# Editing a nanobody against a stress-response A/B barrel domain-containing protein

Target sequence: MTIRHVVLFDYADVPEREIQEVIAGLNALPGKIPEILDWSLTEDLGKRAGSFRYCLIAHFEDMATMERYLAHPEHEKAVARAMPILTRLAEHDHLV

Starting nanobody, numbered sequentially along the chain: QWQLVESGGGLVQAGGSLRLSCTASGFTISESWMGWYRQTAGNEREWVAAITTSDITLYADSVKGRFTISRDNAKNTVYLQMNSLKPEDTAVYYCAAFDRRRTRGGVYELYWGQGTPVTVSS

All structures and outcomes here are computed predictions, and none has been checked by experiment.

## Variant 1: I56F+F98L

With I56F+F98L, the modelled interface is about as good as that of the starting design, which remains the current lead. In CDR2, F56 keeps target K77 but loses P73. In CDR3, L98 trades target M83 and L89 for L86. Binder L110 also leaves M83, while binder E44 moves away from the like-charged target D13, which may offset the lost packing.

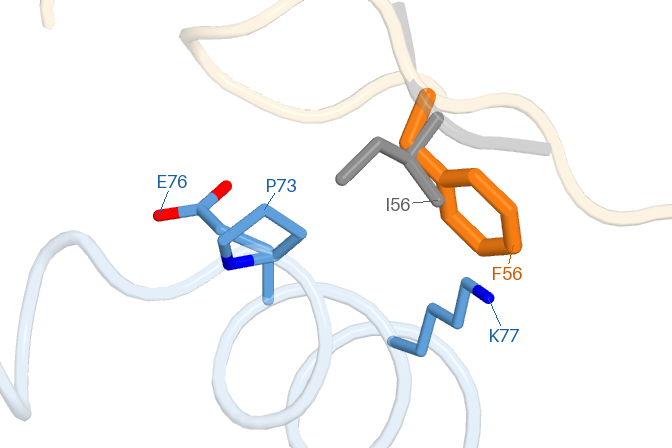
I56F beside target P73, E76 and K77, with the old side chain gray, the new one orange and target residues blue. Dashes in these pictures mark polar contacts in a single prediction; a bond that most other predictions lack is treated as absent in the text.

## Variant 2: Y108L

Y108L leaves the modelled interface essentially unchanged. This CDR3 residue stops touching target E91 but retains its packing and backbone hydrogen bond with L89, a target strand residue. The aromatic ring appears dispensable for this main-chain pairing.

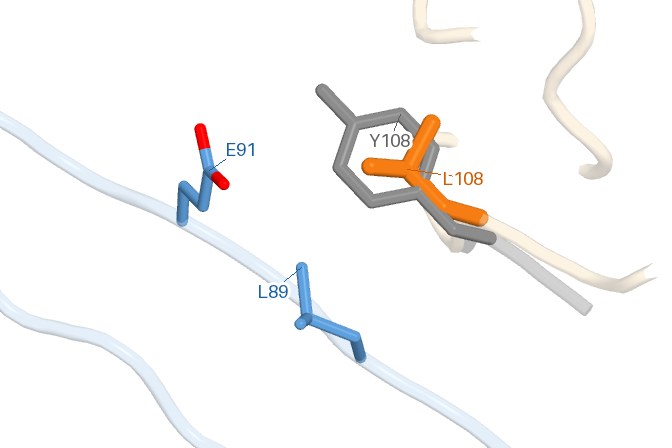
Y108L with target L89 and E91.

## Variant 3: L58F

The modelled interface deteriorates with L58F. In CDR2, L58 rests against K77, A80 and R81 on a target helix, whereas the variant cannot be placed reliably on the target. A rigid ring may be too bulky here.

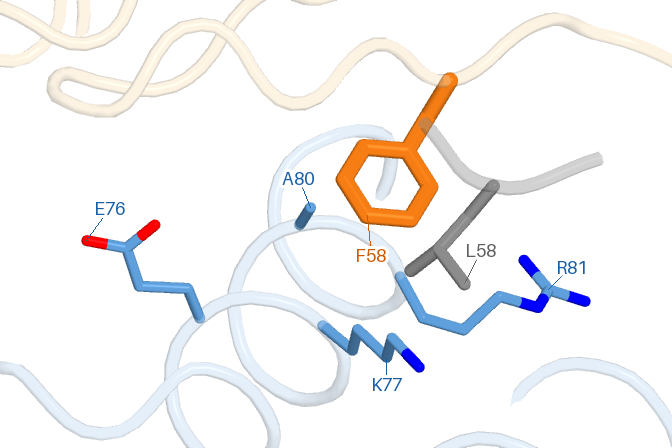
L58F near target E76, K77, A80 and R81.

## Variant 4: I56L+R100Y

I56L+R100Y makes little difference to the modelled interface. L56 keeps target P73 and exchanges K77 for E76. In CDR3, R100 only grazes target L70 and E91, and Y100 finds no lasting partner, so there seems little to lose. Binder L110 also lets go of target M83.

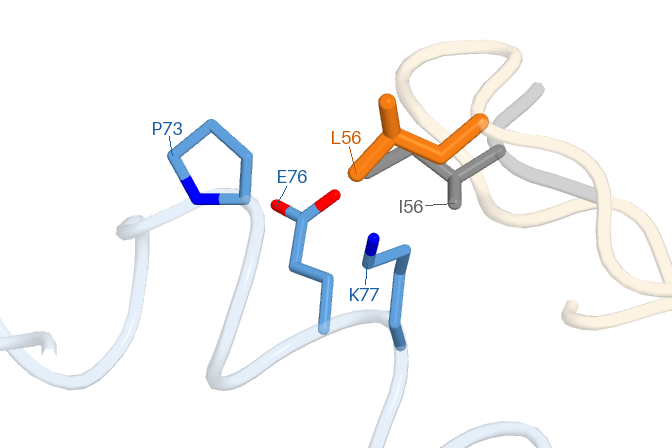
I56L alongside target P73, E76 and K77.

## Variant 5: L58V+Y108I

Under L58V+Y108I the modelled interface improves, and this variant becomes the current lead. The shorter V58 touches only target A80. I108 keeps the backbone hydrogen bond to target L89 without tyrosine's packing on L89 and E91. Binder Y37 loses target P84, and binder F98 and L110 lose M83. These losses do not explain the improvement, and neither edit can be credited alone.

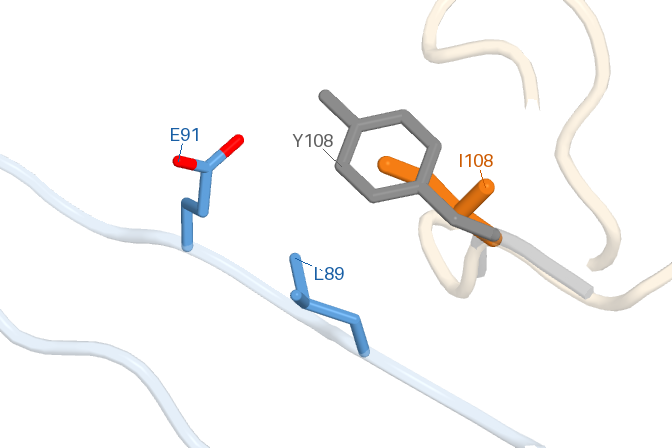
Y108I with target L89 and E91.

## Variant 6: F98I+E109P

F98I+E109P causes the modelled interface to deteriorate. In the current lead, F98 lies against target L86 and L89, and E109 against target R88; the variant has no dependable pose. Proline restricts the backbone and lacks an amide hydrogen, so it could disturb the pairing made by binder I108 next door, although this variant does not separate the edits.

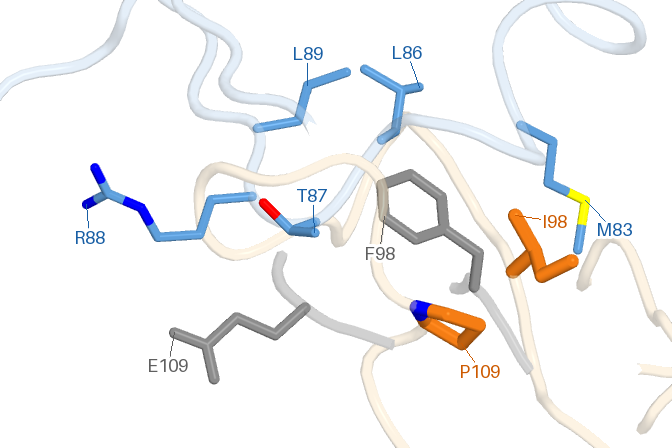
F98I+E109P laid onto the earlier design's pose, with target M83, L86, T87, R88 and L89.

## Variant 7: T52L+G106F

With T52L+G106F, the modelled interface deteriorates. Binder T52 in CDR2 hydrogen-bonds to target E76 and touches A80. Leucine reaches target V79 and A80 but has no hydroxyl for the carboxylate, a plausible cost. In CDR3, F106 only brushes target L89 and A90, as glycine does, and binder E109 loses target R88.

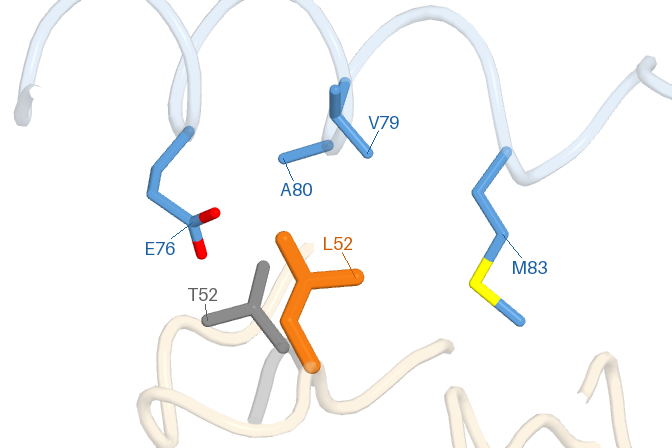
T52L among target E76, V79, A80 and M83.

## Variant 8: W33K+F98L

The modelled interface deteriorates under W33K+F98L. In CDR1, W33 covers target E76, V79, A80 and M83, while lysine keeps only M83 and brings a charge to a largely nonpolar patch. L98 retains target L86 but loses L89, and binder S54 loses its hydrogen bond to target E76. New packing of binder I108 on target L89 and a backbone bond from binder L110 to target T87 apparently fail to compensate.

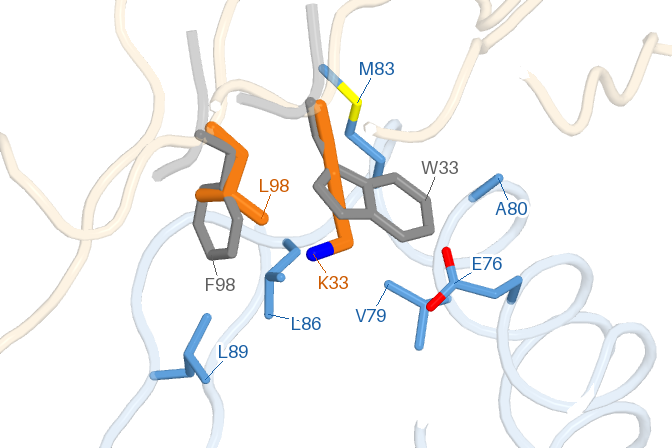
W33K+F98L with target E76, V79, A80, M83, L86 and L89.

## Variant 9: G106L+I108F

G106L+I108F makes the modelled interface deteriorate, and the pose shifts. L106 reaches target F52, while F108 spreads over target M83, L86, T87 and R88 but gives up the backbone bond to L89. Binder V107 loses target F52 and R88, and binder F98 swaps L89 for M83. The added hydrophobic bulk may be a poor exchange for main-chain pairing.

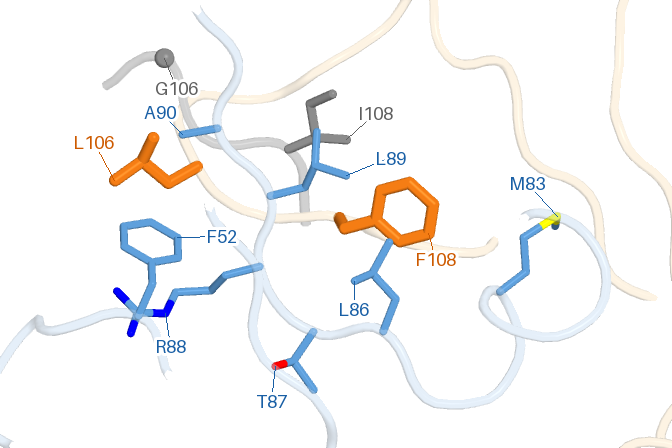
G106L+I108F with target F52, M83 and L86 through A90.

## Variant 10: W33L+E109P

On making W33L+E109P, the modelled interface deteriorates. No reliable pose emerges to show what replaces the contacts of W33 with the target helix or of E109 with target R88. Both variants containing P109 behave this way, which casts suspicion on the proline.

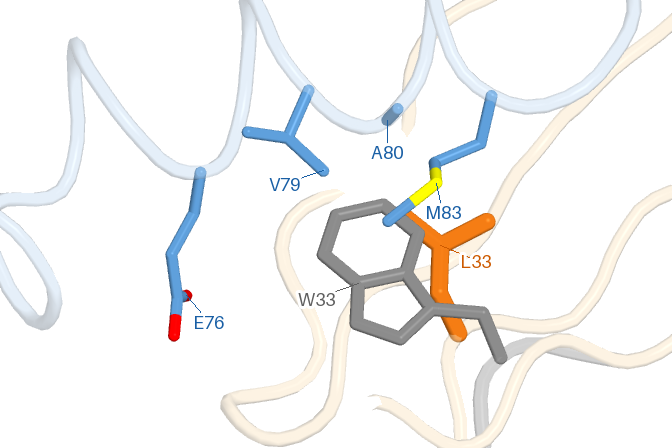
W33L near target E76, V79, A80 and M83.

## Variant 11: W33L

With W33L alone, the modelled interface improves, and the edit joins L58V+Y108I in the current lead. Leucine keeps target V79, A80 and M83 and drops E76. It seems to match the nonpolar patch better than tryptophan or lysine, perhaps leaving the carboxylate freer for polar partners. The result also points to E109P as the harmful edit in the previous variant.

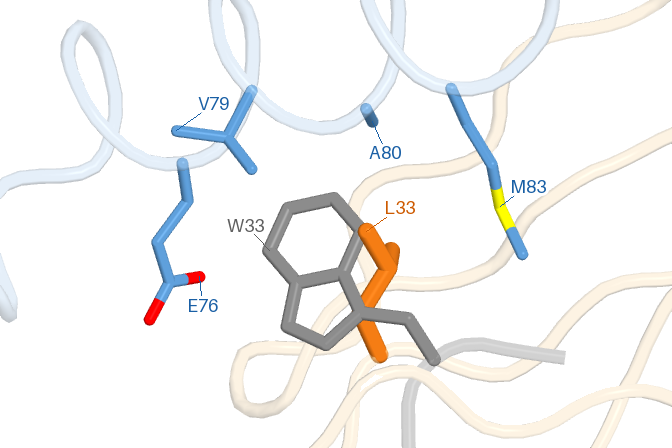
W33L with target E76, V79, A80 and M83.

## Variant 12: G106A+V107T

The modelled interface deteriorates with G106A+V107T. In a shifted pose, A106 takes over target F52 and R88 from binder V107, and the backbone bond to target L89 from binder I108. The more polar T107 merely skims target T87. Binder Y37, W47 and V58 gain helix contacts, but binder T53 loses its hydrogen bond to target E76 and F98 leaves target L89, which may outweigh them.

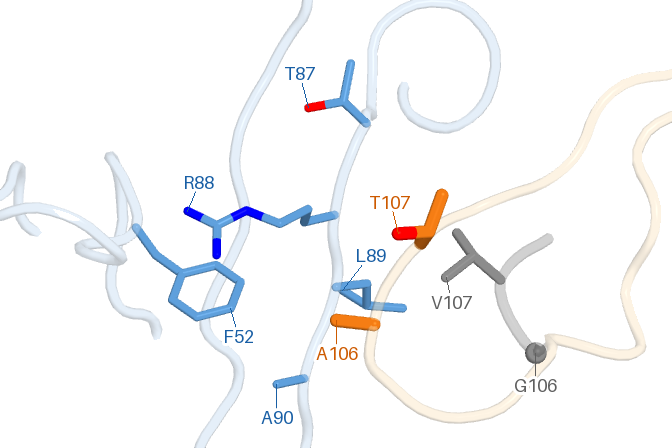
G106A+V107T with target F52 and T87 through A90, the old binder laid onto the new pose.

## Variant 13: G35E+R100Q

After G35E+R100Q, the modelled interface deteriorates. In the current lead, R100 forms a salt bridge with target E91; neutral glutamine makes no steady contact. In CDR1, E35 sets an acidic side chain against nonpolar target P84, where glycine only grazes M83. Either change could be costly. The pose also moves, gaining some helix packing but breaking the bond between binder T53 and target E76.

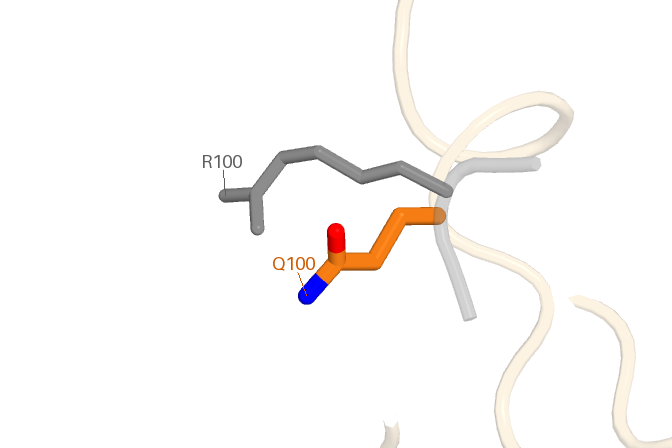
R100Q with the old binder laid onto the new pose and no target residue close enough to draw.

## Variant 14: S54K+L110Y

With S54K+L110Y, the modelled interface deteriorates. S54 in CDR2 makes both backbone and side-chain hydrogen bonds to target E76, whereas lysine, despite its opposite charge, only leans on it. Y110 in CDR3 remains at the margin, near target M83 and P84. As the pose shifts, binder T53 also loses its bond to E76, suggesting that short hydrogen-bond donors serve this carboxylate better than a long cation.

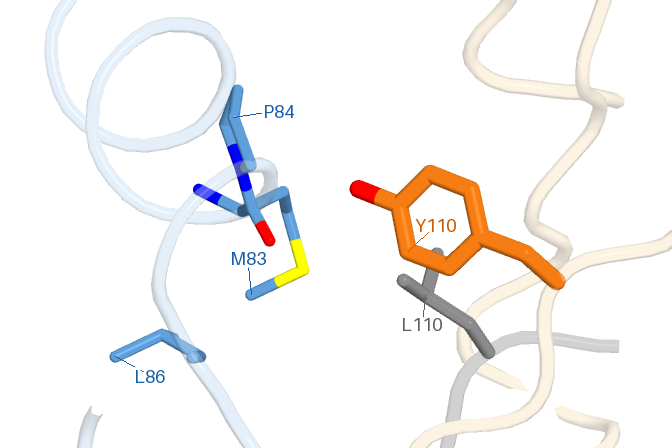
L110Y near target M83, P84 and L86.

## Variant 15: T53H+I108W

T53H+I108W leads the modelled interface to deteriorate. H53 touches target E76 without threonine's hydrogen bond. W108 keeps the backbone bond to target L89 and adds packing on L89 and E91, while binder Y37 regains target P84. Either the missing bond or the bulky indole could be responsible.

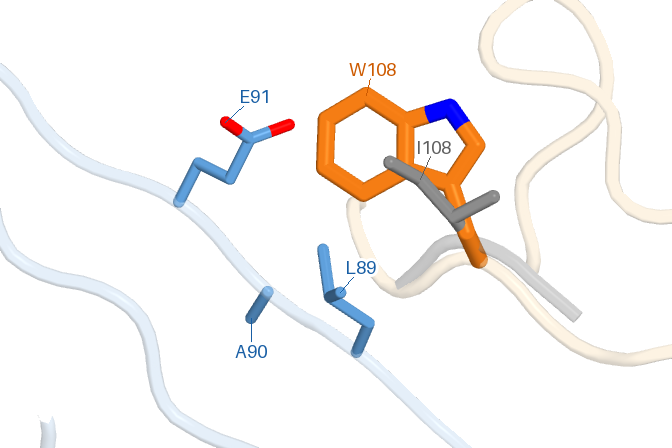
I108W beside target L89, A90 and E91.

## Variant 16: T53Y+A96W

With T53Y+A96W the modelled interface improves greatly, and both edits enter the current lead. At the base of CDR3, A96 scarcely reaches target M83, whereas W96 lies against P84; aromatic faces often pair well with proline rings. The pose shifts, and framework Y37 meets target P84 and hydrogen-bonds to target E18.

Y53 gives up the hydrogen bond to target E76, so that bond is not essential in this pose. Binder W47, V58 and F98 lose target P84, A80 and L89, respectively. The new packing around P84 is a likely source of the gain, though neither edit is tested alone.

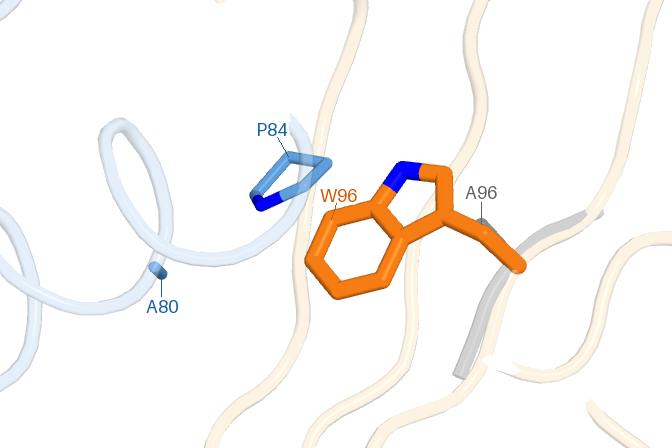
A96W with target A80 and P84, the old binder laid onto the new pose.

## Variant 17: S32I+L110Y

The modelled interface deteriorates under S32I+L110Y. Neither serine nor isoleucine at CDR1 position 32 holds a target contact. Y110 keeps leucine's packing on target M83 and P84 and adds a hydrogen bond to the M83 backbone. However, binder L33, R45 and W112 lose their packing on target V79, E18 and P84, respectively, which may cost more than the bond supplies.

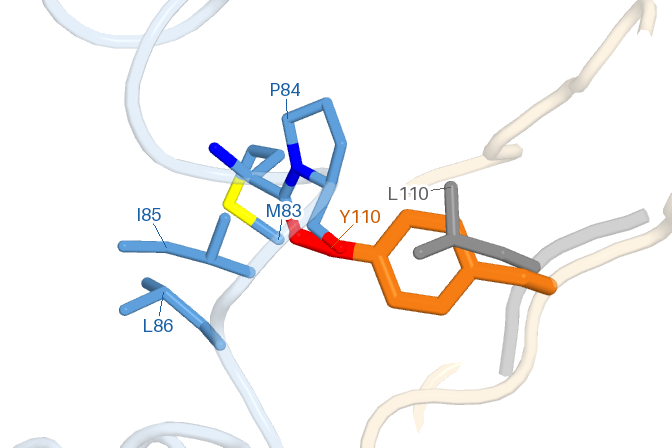
L110Y with target M83, P84, I85 and L86.

## Variant 18: L110Y

With L110Y by itself, the modelled interface deteriorates too, so this edit is unfavorable even without S32I. Tyrosine again touches target M83 and P84 and bonds to the M83 backbone, this time with no losses elsewhere. The contacts do not account for the result.

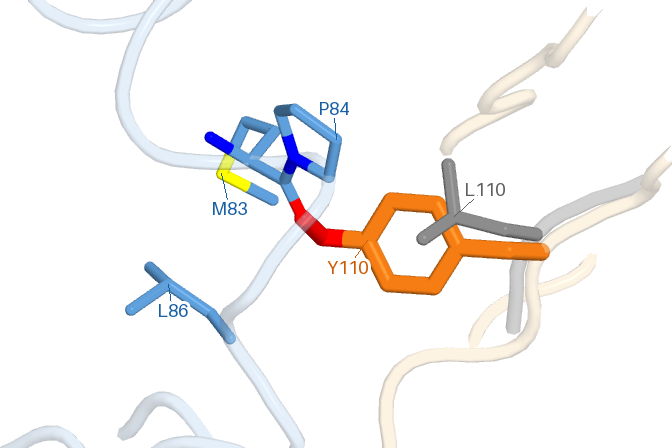
L110Y beside target M83, P84 and L86.

## Variant 19: F98I+T103R

The modelled interface holds about level with F98I+T103R, and the current lead stays. I98 keeps target M83 and adds P84, while R103 in CDR3 forms a salt bridge with target E91 where threonine has no regular partner. Binder L33 loses target V79 and binder W112 loses P84, possibly cancelling those gains.

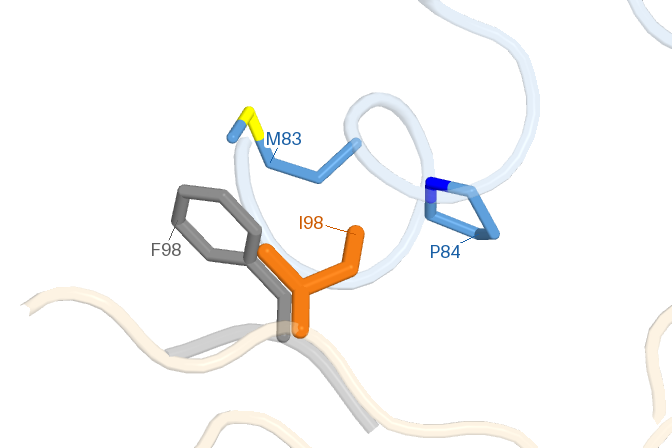
F98I with target M83 and P84.

## The final design: W33L+T53Y+L58V+A96W+Y108I

Variant 16 is the best design overall, with a confidently modelled interface that improves greatly on the start.

Final sequence: QWQLVESGGGLVQAGGSLRLSCTASGFTISESLMGWYRQTAGNEREWVAAITYSDITVYADSVKGRFTISRDNAKNTVYLQMNSLKPEDTAVYYCWAFDRRRTRGGVIELYWGQGTPVTVSS

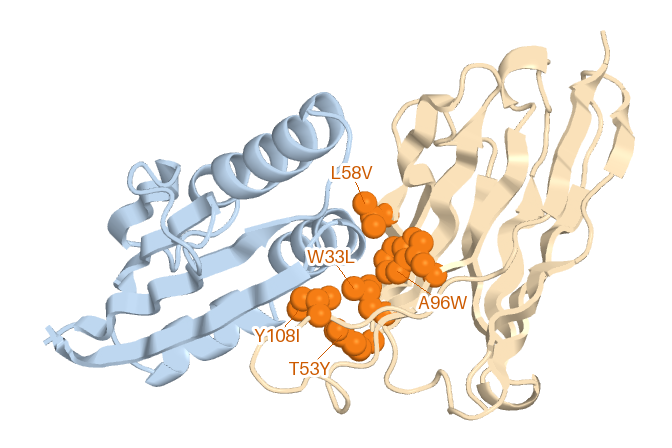
The final complex, with the target pale blue, the binder pale orange and side chains that differ from the start as orange spheres.

## What this target wants from a binder

The predictions favor nonpolar cover for the target's helical patch of V79, A80, M83 and P84. Leucine suits binder position 33, while W96, Y37, L110 and W112 gather around target P84 and binder F98 rests on M83. Binder I56 and V58 meet the helix near target K77. Positions 56 and 98 accept other hydrophobic residues in some combinations, without a gain.

Around this patch, the favored design uses polar anchors. The small hydroxyl side chains of binder T52 and S54 bond to target E76. In the framework, Y37 and R45 engage target E18, and W47 bonds to the backbone of target A80. CDR3 pairs with the target strand through its main chain, G106 with target L89 and the aliphatic I108 with target T87.

The predictions disfavor phenylalanine at binder position 58, tyrosine at 110 and proline at 109. On the weaker evidence of paired edits, they also discourage charges at 33 and 35, removing the hydroxyls at 52 and 54, and enlarging G106. Bulk appears useful where it fills a gap, as at position 96, but extra contacts alone do not ensure better predicted binding.